The site on this N-acetyltransferase from Ornithinimicrobium poses a mixed chemical problem. Small apolar side chains lie among acidic, basic and amide-bearing ones, so a binder must bury greasy surface while answering charges of both signs. The sequence used may be only one domain of the protein. Both the structures and the binding outcomes described here came from a structure prediction model; none was measured.

Target sequence: MSEVTVVNNPTESRFEAQVDGLMVGRVDYVTSGSTIDLQHTVVEPGHEGEGIAATMARQVLERLQVDKPRLTVIPTCPYIKRFLSKNPEFQALTDPEDPSLAAE

Starting binder, a 90-residue minibinder: SEEKRRVRDVWKLANGFLTLAGLKARRARAAREAMRYLRRVNRSYRRGGSMEEILEIMREFLEKYRGDYSEETLRGMREFLREAEELARQ

This is the structural model for those sequences.
């Protein structure tokens, strides 16, 4: 899978990773006020080990850095939490005074 | 704390500015430079740099690389900068 496109599905409250229109992964979220809680990162069966989760996480976080209104990310999802620790360019999305808010 | 919140908000706006710049660059060099500038902004914030320091980094990028962007992208980048400048004046 050489090209992954991430789209927002607000009706289902999730970002969807798609290849040629087929969903290969998702990031489920809950919004509340000015926050977005990224709760689950799921890669569809048969697509594990293809870098889908990392690509999806990167594209979701890049989108959230640019989109308006600006939301504070709560990385409840362990994958997203680990991704943020390894990719400090996205840490402006979280509350830098309390990184543990990322845990709950 | 009101001051810290404003610095944080300017920092977040700079991240949006440089993320947009990285995503929409017409040339690979501008995309690479957007990431270098993002690291500069993040370093400035972590070291307790001022809002004006962050604004100067944003302005420098725009001055050097505006030719690498469509007018639509430049409007978006300028909007981030304008919002950051407004916060700094408070």

In the starting model, helix 1 of the binder supplied most of the contacts. Its W11, K12 and N15 lay against the target's A92, L20 against V66, and L23 against E62. Helix 2 placed M35 and L38 on E89. Helix 4 contributed F80 against V66, and the acids E79 and E83 near the target's K68 and R70. This design was the first parent.

### Round 1: R8F+E79D

Together, these substitutions were predicted to bind about as well as the parent, which was retained. On helix 1, R8 had paired with the target's D95 and rested on P96; F8 covered A92 and P96 instead. On helix 4, D79 lost the salt bridge from E79 to K68, perhaps because aspartate is shorter. T19 gained a hydrogen bond to Q65. Gains and losses may have offset one another.

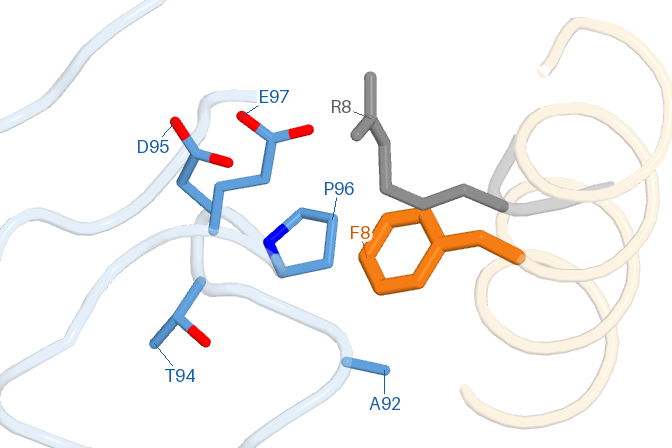
R8F in close-up, with the old side chain gray, the new one orange, and the target's A92, D95 and P96 among the residues in blue. In every panel, a dashed line is a polar contact in that particular model; some don't hold up in repeat predictions, and the text doesn't count them.

### Round 2: L23I

This substitution was predicted to bind worse than the parent, which stayed in place. L23, near the end of helix 1, had sat firmly against the target's E62. I23 made only marginal contact with E62 and V66, and that looser fit probably accounts for the loss.

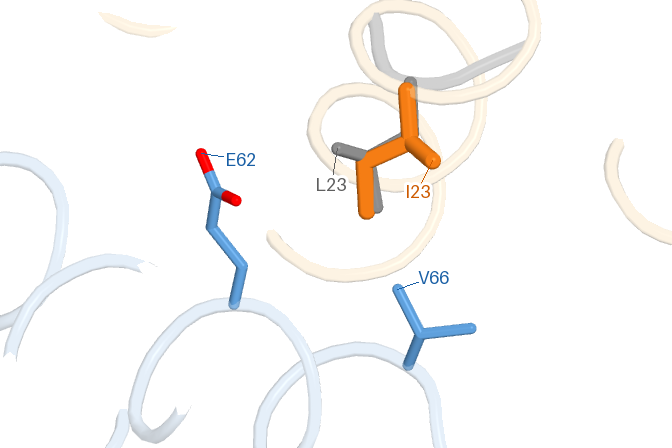
L23I beside the target's E62 and V66.

### Round 3: L20T+F80V

The pair was strongly disfavored by the calculation, and the parent was kept. L20 on helix 1 and F80 on helix 4 had both covered the target's V66. The model could not place the variant reliably, so no new contacts can be read. Both replacements are smaller, and a thinner apolar cover over V66 may be the reason, though the two effects cannot be separated.

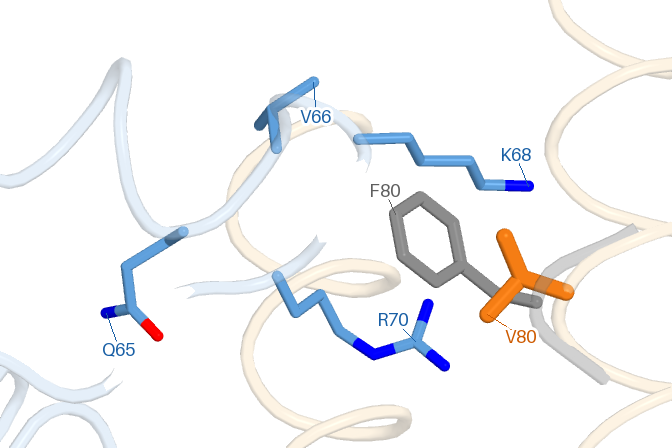
F80V laid onto the parent's pose, near the target's V66, K68 and R70.

### Round 4: L23Y

By the model, this variant was far less likely to bind, and the parent was unchanged. L23 had rested on the target's E62; with tyrosine there, the predicted complex lost its definition. The larger, more polar side chain was probably a poor fit in the space leucine had filled.

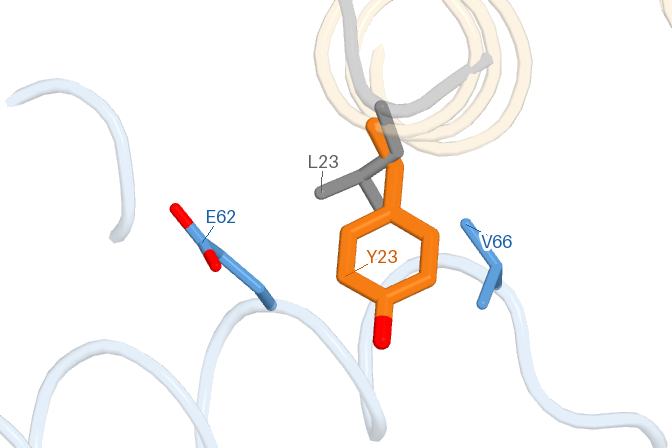
L23Y beside the target's E62 and V66.

### Round 5: K4E+R8K

This combination was computed to be highly unfavorable, so the parent remained. K4 had only grazed the target's E97, whereas R8 had held D95 and P96. No trustworthy arrangement emerged for either new side chain. Lysine keeps the positive charge at position 8, so the acid placed near E97 may have been the greater problem, but the pair does not settle this.

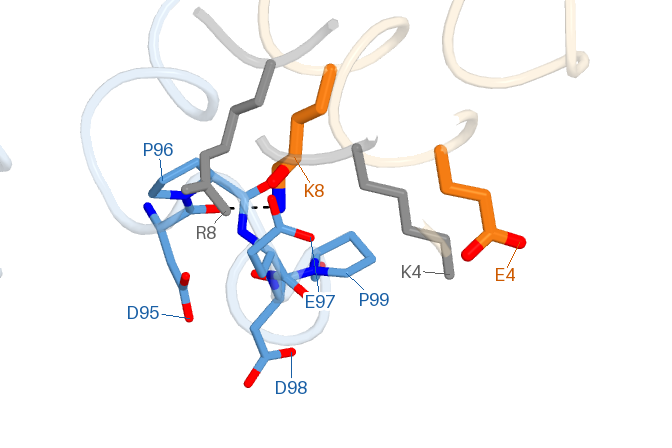
K4E and R8K near the target's D95, P96 and E97.

### Round 6: L13R+L38F

The double variant was predicted to bind far more weakly than the parent, which was kept. L13 on helix 1 had lain against the target's R70, and L38 on helix 2 against E89. Neither contact could be traced afterwards. Arginine facing R70 would set like charges together, a plausible cause, although the larger phenylalanine may have contributed.

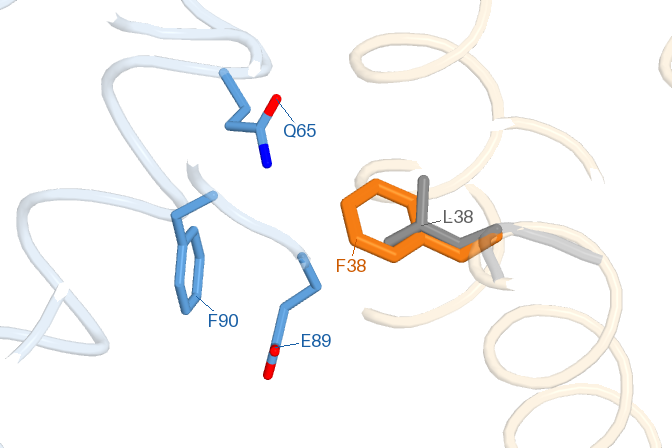
L38F laid onto the parent's pose, near the target's Q65, E89 and F90.

### Round 7: F80M

The calculation strongly disfavored this single substitution, and the parent stood. F80 had covered the target's V66 from helix 4. Methionine is also apolar, yet the binding arrangement became uncertain. The loss of the aromatic ring is the likeliest explanation.

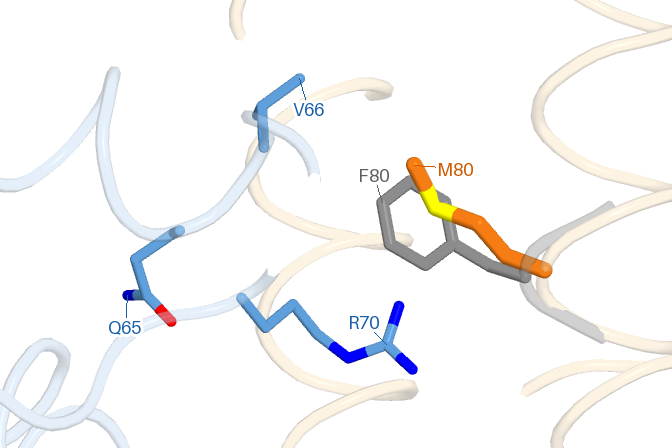
F80M laid onto the parent's pose, near the target's Q65, V66 and R70.

### Round 8: K12A+L20R

These two changes were predicted to bind far worse than the parent, which was carried on. K12 had reached across the target's A92, and L20 had covered V66. With both replaced, the model settled on no clear complex. A charged side chain is ill suited to apolar V66, but the shortening at position 12 may also have cost contact.

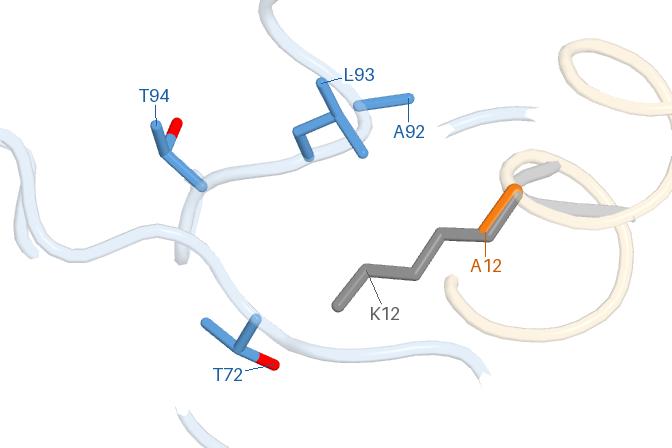
K12A laid onto the parent's pose, near the target's T72, A92 and T94.

### Round 9: E83R

This was computed to be highly unfavorable, leaving the parent as before. E83 on helix 4 had formed salt bridges with the target's K68 and R70. Arginine reversed the charge in front of two basic residues, and repulsion probably explains why a credible pose disappeared.

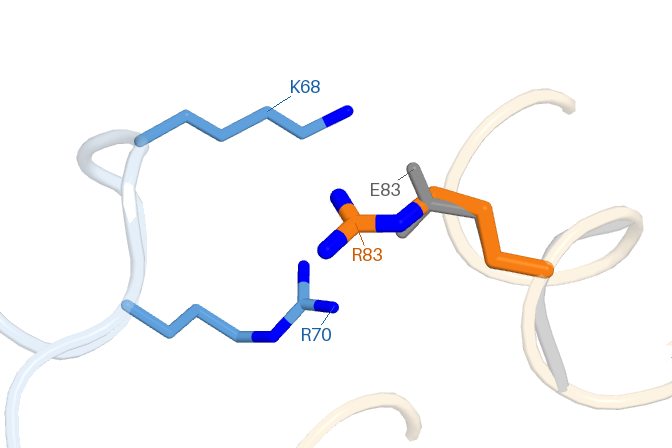
E83R laid onto the parent's pose, near the target's K68 and R70.

### Round 10: W11F+N15Q

Together, the substitutions made binding far less likely, by the model, and the parent was retained. W11 had spanned the target's A92 and P96, with N15 also against A92. The variant's placement was too uncertain to interpret. Phenylalanine offers less surface than tryptophan, while glutamine is longer than asparagine; either mismatch could have mattered.

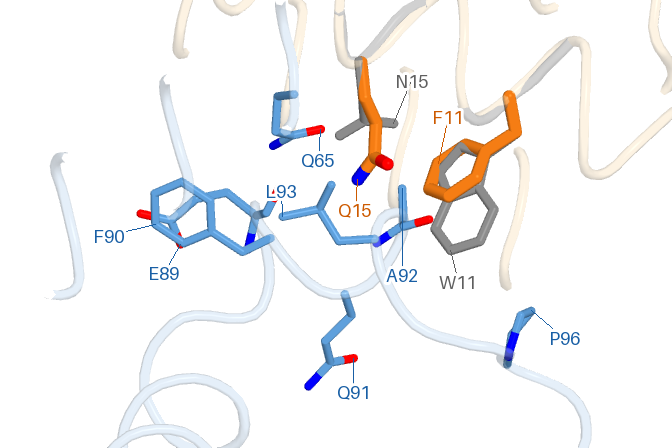
W11F and N15Q laid onto the parent's pose, near the target's Q91, A92 and P96.

### Round 11: N15L

On its own, this substitution was predicted to bind far more weakly, so the parent did not change. N15 had fitted against the target's small A92. Leucine might seem suited to an apolar neighbor, but the model lost the interface. Its greater bulk is a possible reason.

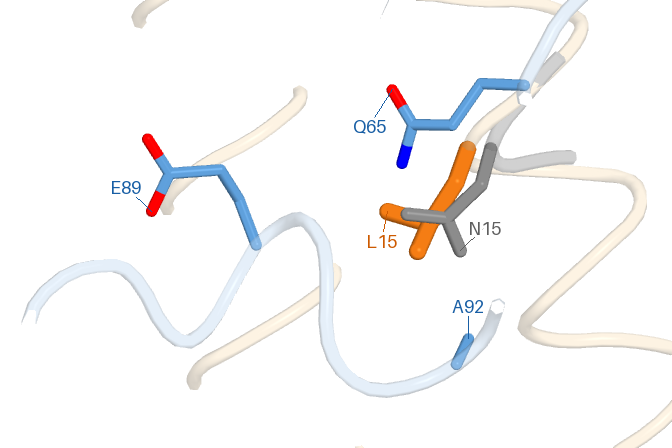
N15L near the target's Q65, E89 and A92.

### Round 12: R8K+W11Y

The calculation strongly disfavored this pair, and the parent was kept. R8 had held the target's D95 and P96, and W11 had covered A92 and P96. Neither replacement had a dependable position. Tyrosine is smaller and more polar than tryptophan, which may have weakened the apolar contact, though R8K cannot be excluded as a cause.

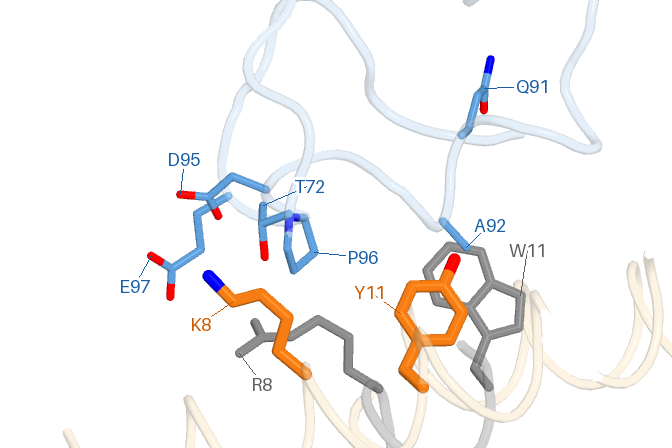
R8K and W11Y near the target's A92, D95 and P96.

### Round 13: E79Q

This neutral replacement was predicted to bind far worse, and the parent stayed. E79 had paired with the target's K68, and glutamine removed the charge needed for that salt bridge. Yet D79 had also lost the contact in Round 1, alongside R8F, without an overall penalty. The missing salt bridge is therefore not a full explanation.

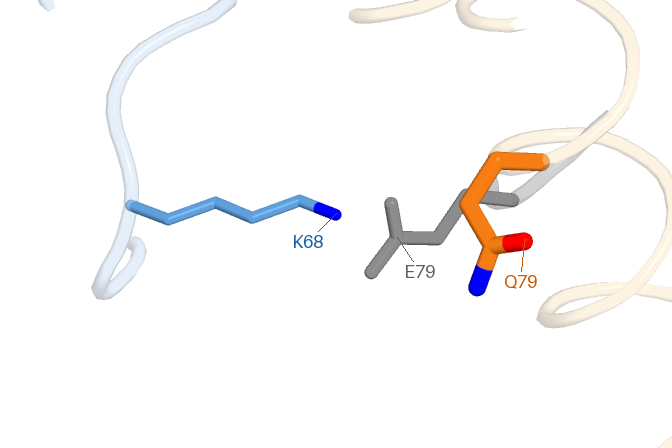
E79Q near the target's K68.

### Round 14: G16T+T19Y

The pair was computed to be highly unfavorable, and the parent went forward unchanged. G16 had passed close to the target's Q65 and V66, while T19 had touched E62, Q65 and V66. The contacts could no longer be assigned. Both new side chains are larger, so crowding is a reasonable inference, with no way to divide the blame.

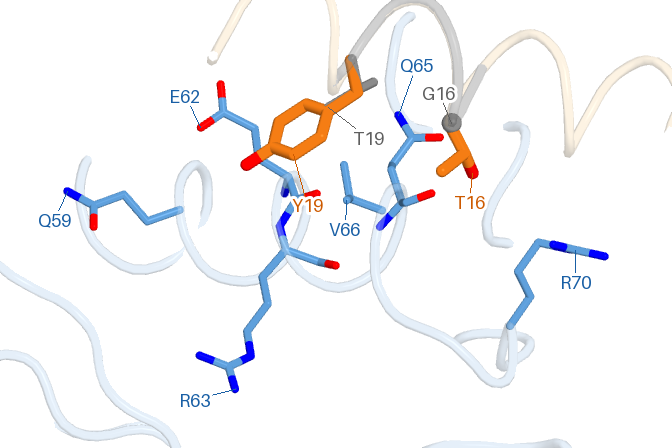
G16T and T19Y laid onto the parent's pose, near the target's E62, Q65 and V66.

### Round 15: R8Y+L13R

Binding was predicted to be far weaker with these substitutions, and the parent was retained. R8 had paired with the target's D95, and L13 had lain against R70. The new model gave no firm interface. Tyrosine cannot replace arginine's positive charge, and R13 would again face a like charge; both may have contributed.

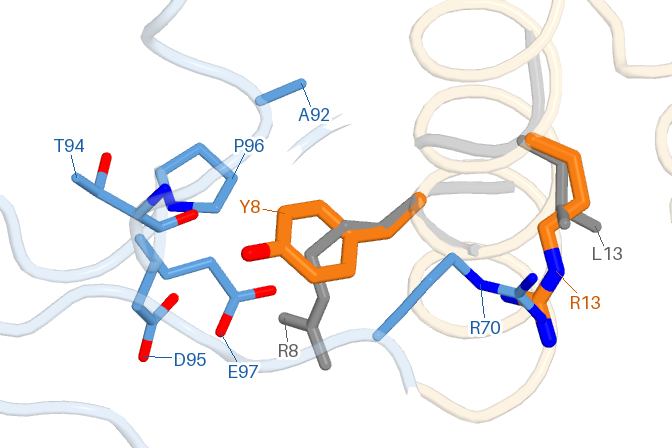
R8Y and L13R laid onto the parent's pose, near the target's R70, D95 and P96.

### Round 16: L38I

This single substitution was predicted to bind more tightly, and it became the new parent. I38 kept the contact with the target's E89. Elsewhere, T19 hydrogen-bonded to Q65 and N42 came to rest on Q91. Isoleucine preserves leucine's size and apolar character; its different branching may have allowed a better overall fit. The T19 bond alone is not a sufficient explanation, since it had also appeared in Round 1.

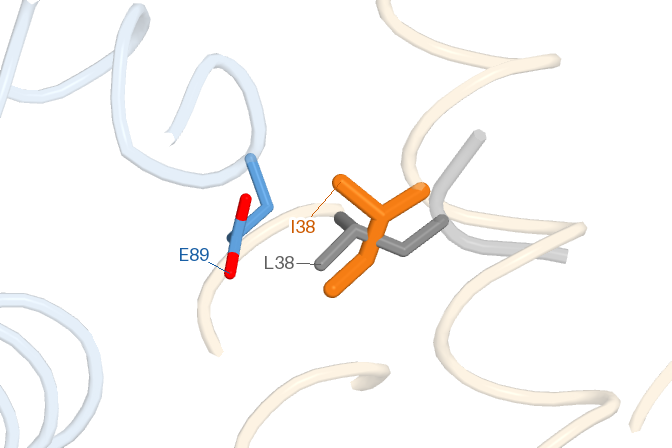
L38I beside the target's E89.

### Round 17: L23I+G76A

Added to the L38I parent, this pair was favored by the calculation and was carried forward. I23 now kept the contact with the target's E62 that had weakened in Round 2. Residue 76, on helix 4, touched no target residue before or after. Alanine generally favors helix more than glycine does, so G76A may have steadied the binder, but neither substitution was isolated in this background.

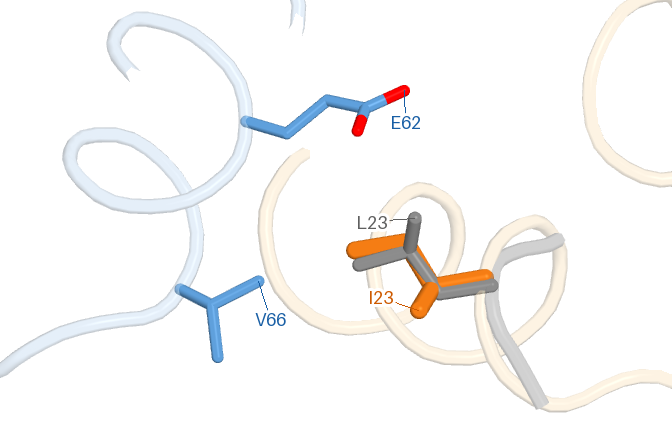
L23I beside the target's E62 and V66.

### Round 18: A28P

This substitution was predicted to bind better than the parent and replaced it. Residue 28, near the start of helix 2, had no steady target contact in either form. Elsewhere, D9 gained a salt bridge with the target's R70 and K12 also reached R70, while E83 lost its bond to K68. Proline is often tolerated at the start of a helix and may have stiffened the binder, but the contacts do not show how it produced these shifts.

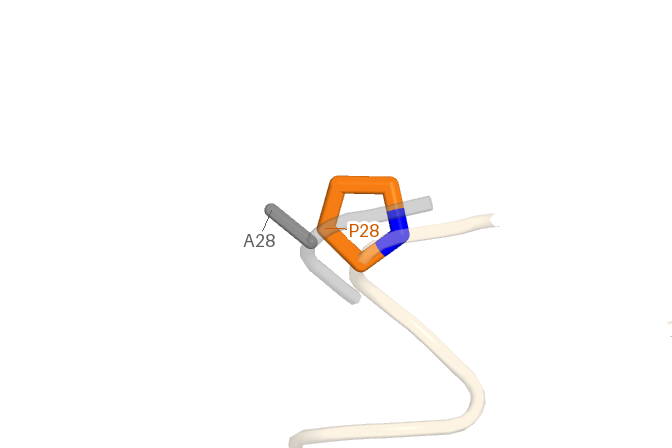
A28P in close-up, with no target residue near enough to be drawn.

The overall best design was therefore the starting binder with L23I, A28P, L38I and G76A, predicted to bind far better than the start.

Final binder: SEEKRRVRDVWKLANGFLTLAGIKARRPRAAREAMRYIRRVNRSYRRGGSMEEILEIMREFLEKYRGDYSEETLRAMREFLREAEELARQ

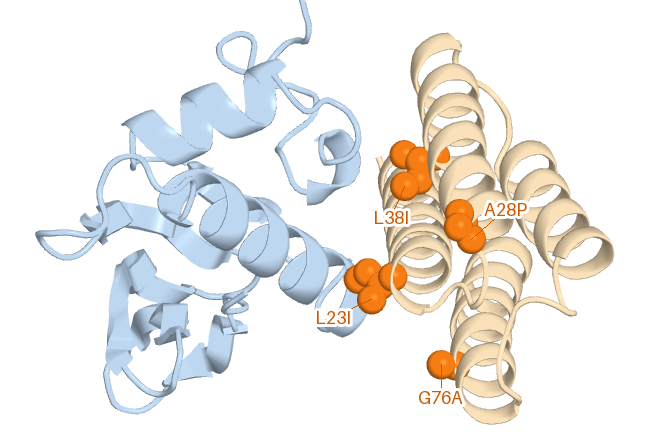
The whole final complex, with the target pale blue, the binder pale orange, and the side chains that differ from the start shown as orange spheres.

### What this target wants from a binder

The predictions favor apolar cover over the target's V66, from L20 and an aromatic F80. The evidence is firmer for F80, where methionine failed alone; L20 was changed only in pairs. Near A92 and Q91, they favor W11 and a compact N15. Leucine at 15 failed alone, whereas the smaller aromatics at 11 were never tested alone.

R70 calls for acids: E83 and D9 both paired with it in the final model, and the reversed charge at 83 was strongly disfavored. Arginine at 13 is best avoided, though it was tested only in combination. K12 is worth keeping for its contacts with A92 and R70, with similar caution.

Beside E62 and E89, medium-sized apolar side chains suited positions 23 and 38. Tyrosine at 23 was rejected, and isoleucine there depended on its background. T19 fits E62, Q65 and V66, while bulk at 16 and 19 looks risky. Positions 8 and 79 remain unclear, because their results cannot be reduced to keeping one salt bridge. Finally, residues away from the interface, such as 28, deserve attention too.